# Minibinder design against a YHS domain-containing protein

The target was a bacterial YHS domain-containing protein.

Target sequence: MKLYRHGILLLLGTFTLLFNTQVWSVDPVFSQSGVAISGYDPVAYFTDDRPVKGDPGVTHQWMGTSWQFANKTNLKSFVDNPEKYAPQYGGYCAYAASSGYIAPTDPNAWTIHNDKLYLNYSKSVRKTWLKNKNGHINSADKNWPGLKGG

Starting binder: SDEEEAIREFKRFQKQLKKMMKNKGVKPPPGPNGRPFYMKPKDAKRFLKQLRDWEKKLEKELKEKKRKERQ

All structures and outcomes here were computed, with a prediction of the interface judging each design in place of an experiment.

## The connecting loop and both helices

Round 1 introduced G31->M in the binder's loop and Q50->S in helix 2. The starting design had no reliable pose, so neither old residue had known contacts. The variant was a better predicted binder and became the reference, the design on which further mutations were made. M31 rested against target P104 and Y121, and S50 hydrogen-bonded to the backbone of target I102. Either the added nonpolar surface or the short polar anchor could have helped.

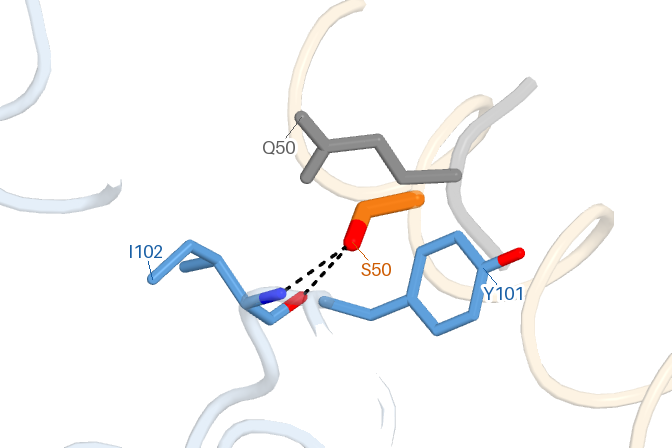
Q50->S beside target Y101 and I102, with the old side chain in gray, the new one in orange and target residues in blue. Each close-up shows one of several predicted models, with close polar atoms joined by dashes; the text follows the consensus of the predictions, so the two can differ.

Round 2 combined E9->L, F13->V and R35->T. Binder E9 had hydrogen-bonded to target S122 and S124, while F13 grazed target P104 and Y121, and R35 grazed target S38, Y40 and P107. The calculation strongly disfavored the variant, and it was dropped. It had no reliable pose, perhaps because leucine cannot accept hydrogen bonds from the serines.

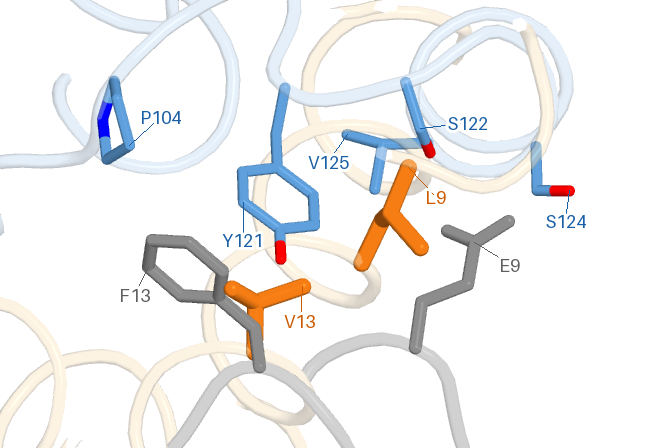
E9->L and F13->V overlaid on the reference pose, near target P104, Y121, S122 and S124.

In round 3, D2->P replaced an aspartate that lay against target K127 and formed a salt bridge with K131, and D53->A replaced one against target Y101. The pair was predicted to improve binding and was carried forward. P2 and A53 still touched target K127 and Y101 respectively, though the salt bridge and binder K57's contact with Y101 disappeared. The contacts do not explain the gain, but proline often suits the start of a helix and alanine its middle.

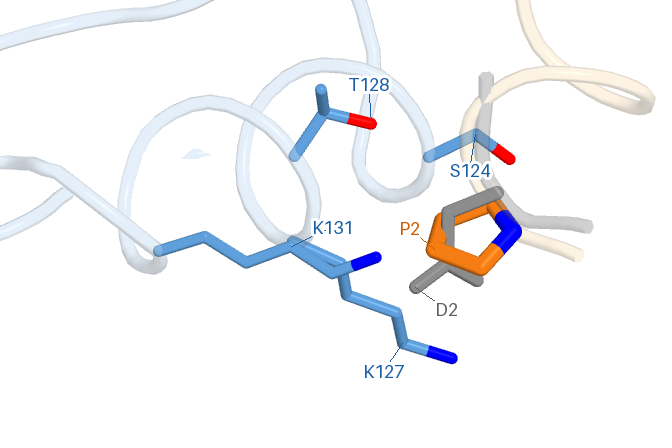
D2->P near target K127, T128 and K131.

Round 4 paired E3->D with R46->Y. Binder E3 had touched target T128 and formed a salt bridge with K131, and R46 had lain against target W24 and V26. Predicted binding was much worse, so the reference stayed. No pose could be trusted. Aspartate may have been too short to reach the lysine, or tyrosine too bulky beside the tryptophan.

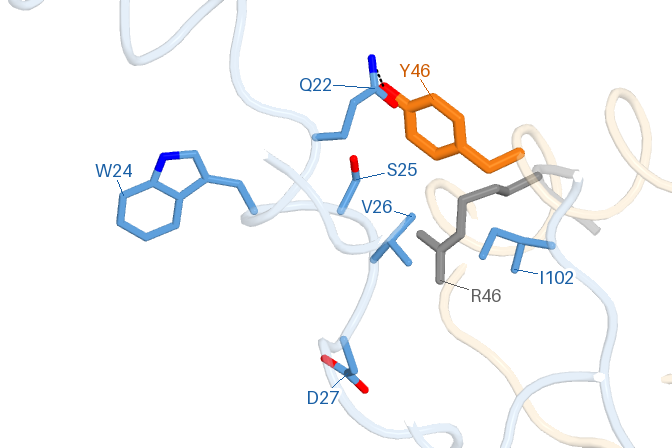
R46->Y beside target W24, S25 and V26.

Round 5 made P2->Y, P36->V and Y38->H. Binder P2 had touched target K127, P36 had no consistent partner, and the backbone of Y38 had hydrogen-bonded to target Q32. This was a much poorer predicted binder and was set aside. Y2 still met target K127 and binder F13 settled against target Y121, but V36 and H38 only brushed target Q32. The missing hydrogen bond suggested a shifted loop, possibly from losing its proline.

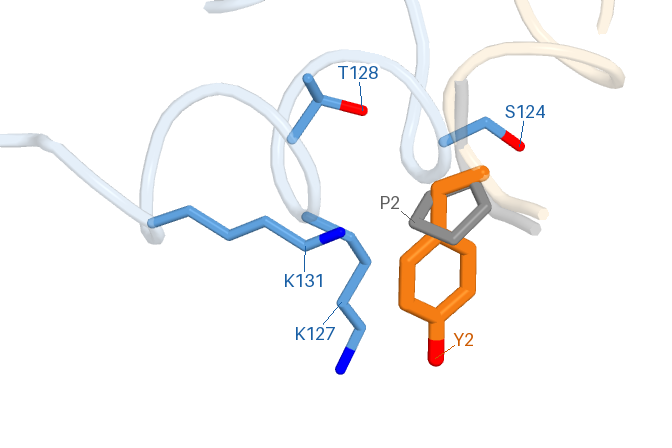
P2->Y near target S124, K127 and K131.

## The target's aromatic patches

Round 6 brought together M31->L, R35->Q and W54->Y. Binder M31 had contacted target P104, T105 and Y121, and R35 had hydrogen-bonded to and lain against target Y40. W54 had nestled among target C93, Y95, A96, Y101, A103, Y121 and V125. The calculation disfavored the set heavily, and it was not kept. The binder could no longer be placed with confidence. Tyrosine probably filled the tryptophan's pocket poorly, although the loop mutations may have contributed.

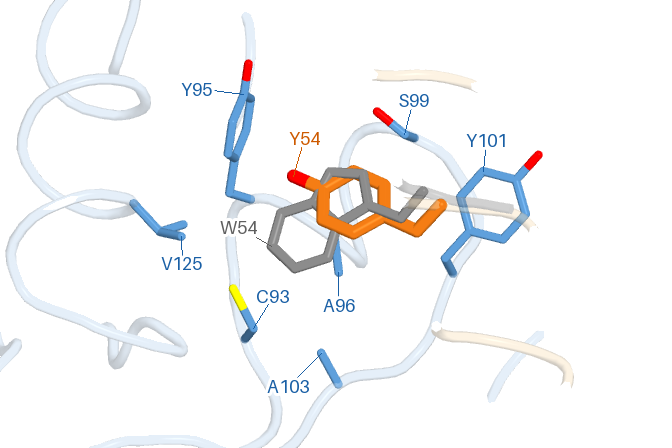
W54->Y among target C93, Y95, A96, Y101, A103 and V125.

Round 7 tested P32->L, F37->N and R46->K. Binder P32 had sat against target Y121 and S122, F37 against target F30, Q32 and P104, and R46 against target W24 and V26. The mutations were predicted to impair binding and were discarded. K46 hydrogen-bonded to the backbone of target S25, but L32 and N37 made no lasting contact, and binder M31 left target P104 and Y121. Binder F13 moved onto both residues and R35 onto Y121, apparently without making up for the lost loop packing.

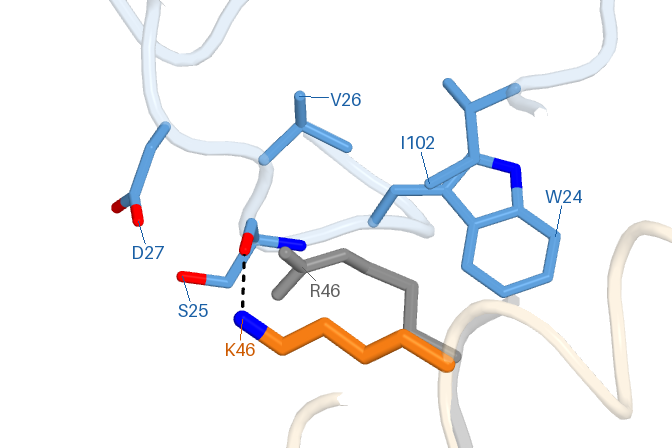
R46->K beside target W24, S25 and V26.

Round 8 comprised F13->M, P30->T and R46->I. Binder F13 had only skimmed target Y121, P30 had no regular partner, and R46 had rested on target W24 and V26. The variant was predicted to bind much better and became the reference. M13 and T30 remained peripheral, while I46 covered target W24, S25 and V26. Binder K40 gained a salt bridge with target D27, although binder F37 lost target Q32 and binder F47 lost target F30. A compact hydrophobic residue plausibly suited the W24 patch, but its effect was not isolated.

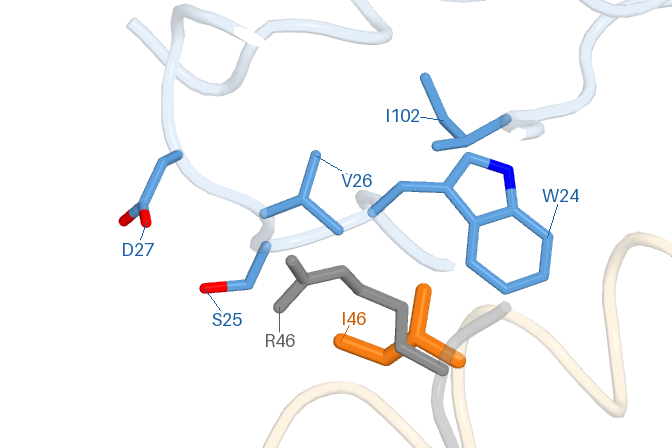
R46->I beside target W24, S25, V26 and D27.

In round 9 the mutations were P2->Q, E9->N and F47->V. Binder P2 had touched target K127, E9 had hydrogen-bonded to target S122 and S124, and F47 had packed against target Y92, I102, A103 and P104. Predicted binding fell sharply, and the reference was retained. The model found no dependable pose. Valine may have left a cavity where the ring had been, and asparagine may have fallen short of the serines.

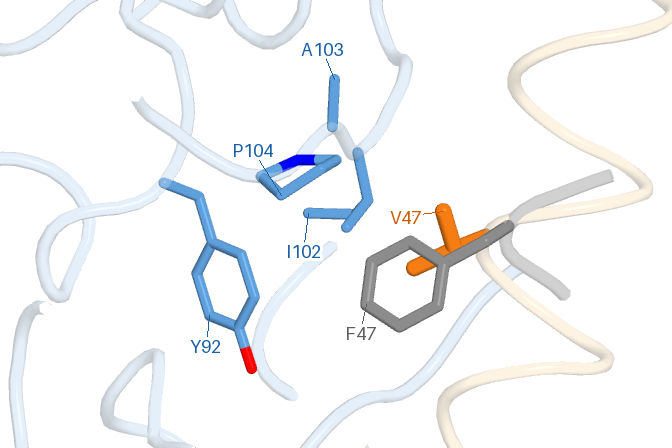
F47->V among target Y92, I102, A103 and P104.

## The loop and the rim of the site

Round 10 joined E5->D, N33->H and Y38->H. Binder E5 had leaned on target S124, N33 had hydrogen-bonded to target D106, and Y38 had made its backbone bond to target Q32. The result was a poorer predicted binder and was not adopted. H38 kept its bond, but D5 scarcely reached target S124, and H33 touched target D106 without a hydrogen bond. The salt bridge from binder K40 to target D27 also went, as did I46's contact with target S25. These losses seemed to outweigh new contacts by binder E3 and F37.

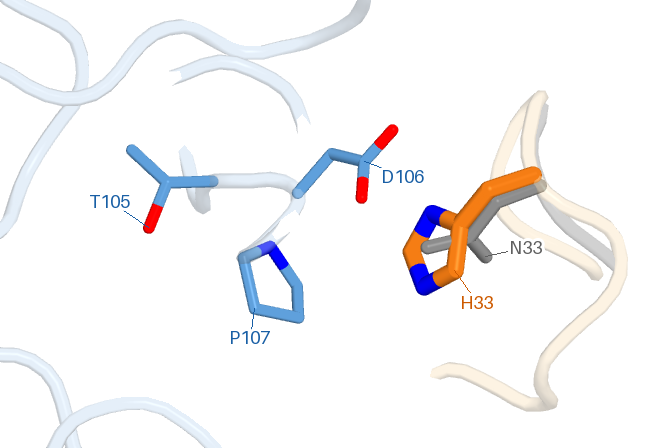
N33->H beside target T105, D106 and P107.

Round 11 applied Y38->P and L51->I. Binder Y38 had bonded to target Q32 through its backbone, and L51 had lightly touched target A103 and Y121. The calculation disfavored the pair, which was left behind. I51 only grazed target Y121, and P38 lay against target F30, Q32 and P104 without the hydrogen bond. Packing shifted elsewhere too, with binder F37 leaving target F30 and M39 reaching target P104. Proline lacks a backbone NH and restricts the chain, so it may have reshaped the loop.

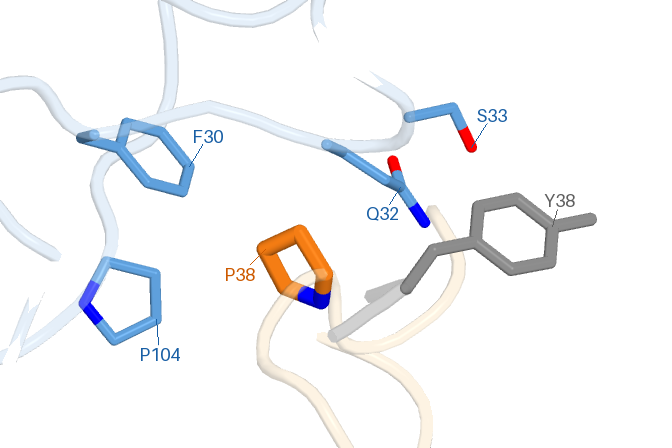
Y38->P near target F30, Q32 and P104.

Round 12 used E9->M and K40->H, replacing the binder's hydrogen-bond partner for target S122 and S124 and its salt-bridge partner for target D27. The variant was predicted to bind far worse and was dropped. Its placement was uncertain, probably because methionine accepts hydrogen bonds poorly and histidine is short and mostly uncharged.

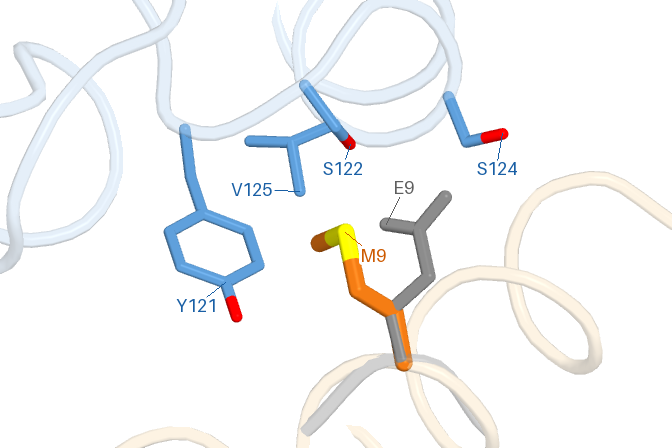
E9->M overlaid on the reference pose, beside target S122 and S124.

Round 13 introduced P32->W and K57->Y, where the binder's proline had met target Y121 and S122 and its lysine had met target S99. The pair was predicted to impair binding severely, leaving the reference in place. No reliable pose emerged. Either large ring could have crowded the interface, and removing proline may have loosened the loop.

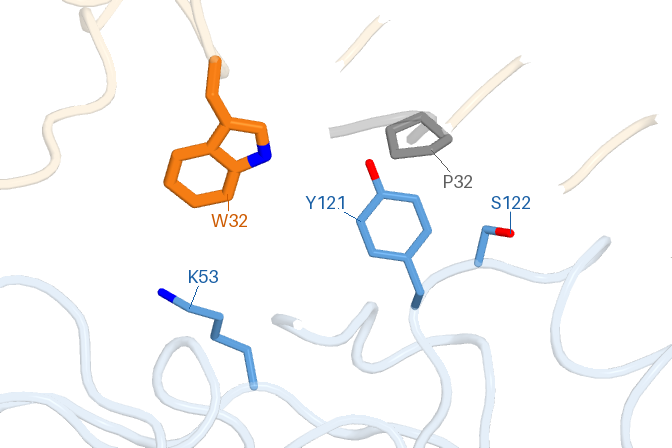
P32->W overlaid on the reference pose, near target Y121 and S122.

## The helical faces and their neighbors

Round 14 combined E3->M, Y38->H and F47->Y. Binder E3 had engaged target T128 and K131, Y38 had bonded to target Q32, and F47 had sat among target Y92, I102, A103 and P104. Predicted binding was essentially unchanged, and the reference stood. Y47 kept the same neighbors and H38 the same backbone bond. M3 lost the salt bridge but touched target T128 and hydrogen-bonded to it through the backbone. This suggested that position 47 tolerated a hydroxyl, and that neither the charge at 3 nor tyrosine at 38 was essential.

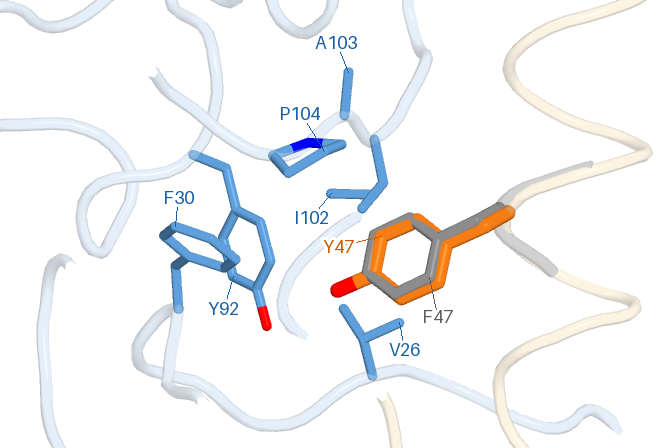
F47->Y among target Y92, I102, A103 and P104.

Round 15 made I46->P and W54->K. Binder I46 had covered target W24, S25 and V26, and W54 had filled the pocket around target Y95, A96 and Y101. The calculation strongly disfavored this design, and it was discarded. It had no credible pose. Proline could have distorted helix 2, while lysine would have put a charge in a largely nonpolar pocket.

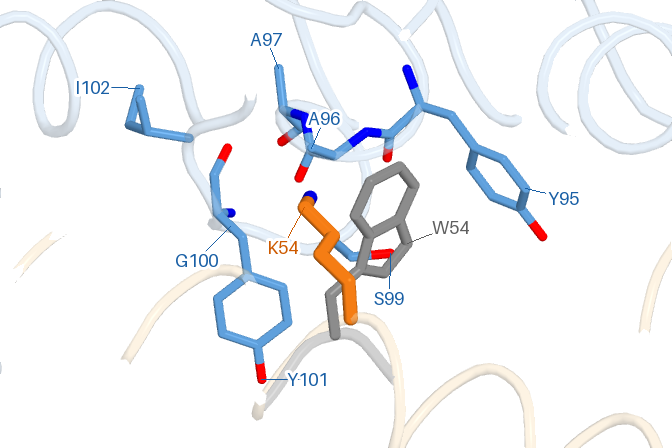
W54->K overlaid on the reference pose, near target Y95, A96 and Y101.

In round 16, P2->L changed the binder residue against target K127, and F10->M the one against target Y121 and V125. The calculation rated the variant about level with the reference, which was kept. L2 held its contact, whereas M10 only brushed its partners. Neither the proline nor close packing at position 10 appeared indispensable.

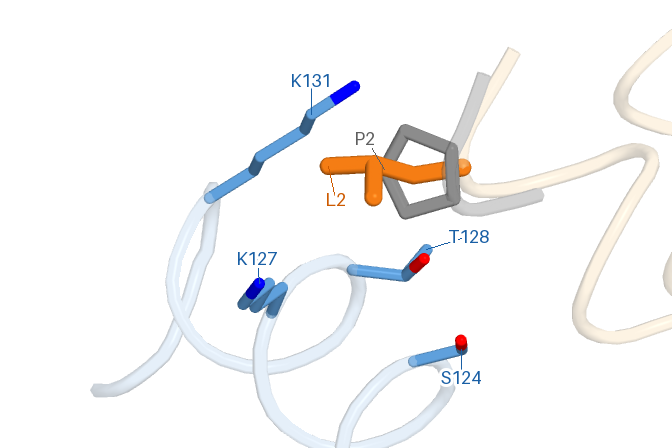
P2->L near target K127, T128 and K131.

Round 17 tested E3->S, P32->S and I46->F. Binder E3 had engaged target T128 and K131, P32 had met target Y121 and S122, and I46 had covered target W24, S25 and V26. This much poorer predicted binder was not kept. S3 lost the salt bridge, and both new serines made only faint contact. F46 retained target W24 and V26 but traded S25 for I102, which binder S50 no longer packed against. The serines may have been too small, and the ring may have crowded S50.

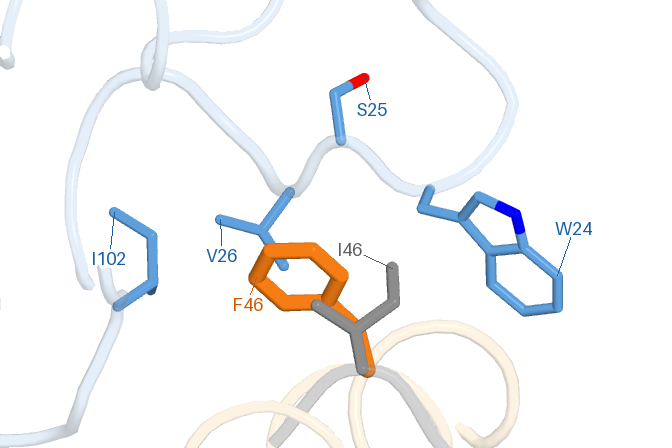
I46->F beside target W24, S25, V26 and I102.

Round 18 paired Y38->W with L51->H. Binder Y38 had made the backbone bond to target Q32, and L51 had skimmed target A103 and Y121. Binding was predicted to be far worse, so neither was adopted. The pose became unreliable, which the old contacts do not readily explain. Tryptophan's bulk or histidine's polarity may have disturbed the binder's own packing.

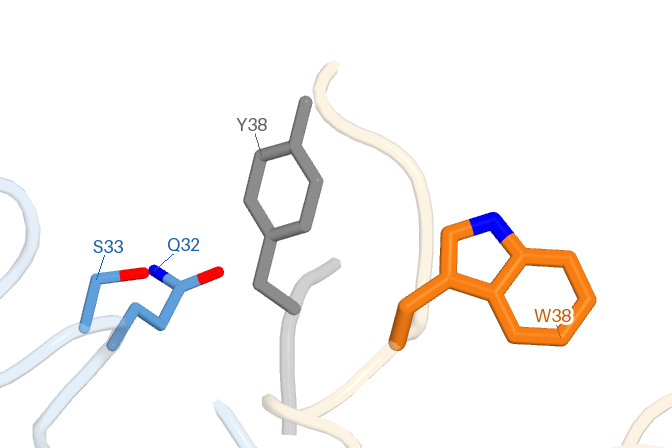
Y38->W overlaid on the reference pose, near target Q32 and S33.

## What the target wants from a binder

The best design came from round 8 and carried D2->P, F13->M, P30->T, G31->M, R46->I, Q50->S and D53->A. It had a confidently modelled interface and was a far better predicted binder than the start.

Final binder: SPEEEAIREFKRMQKQLKKMMKNKGVKPPTMPNGRPFYMKPKDAKIFLKSLRAWEKKLEKELKEKKRKERQ

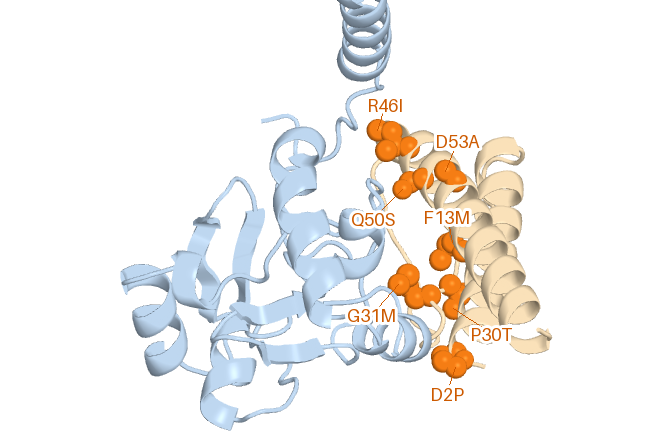
The final complex, with the target in pale blue, the binder in pale orange and side chains that differ from the start as orange spheres.

Mutations always came in groups, so preferences at single positions are inferences. On binder helix 2, the predictions favored tryptophan at 54 in the pocket around target Y95 and Y101, and phenylalanine or tyrosine at 47 against target Y92 and P104. They also favored compact isoleucine at 46 on target W24 and V26, and small residues at 50 and 53, with serine bonding to the backbone of target I102.

In the binder's loop, they favored nonpolar M31, P32 and F37 against the surface formed by target F30, P104 and Y121. The preferred polar pairings were binder N33 with target D106, R35 with target Y40, K40 with target D27, and the backbone at 38 with target Q32. On helix 1, they favored glutamate at 9 for target S122 and S124, while positions 2, 3 and 10 accepted some hydrophobic replacements.

The calculation disfavored every variant that replaced binder E9, P32, R35, L51 or W54. It also argued against an aromatic residue or proline at 46, valine at 47, and proline or tryptophan at 38.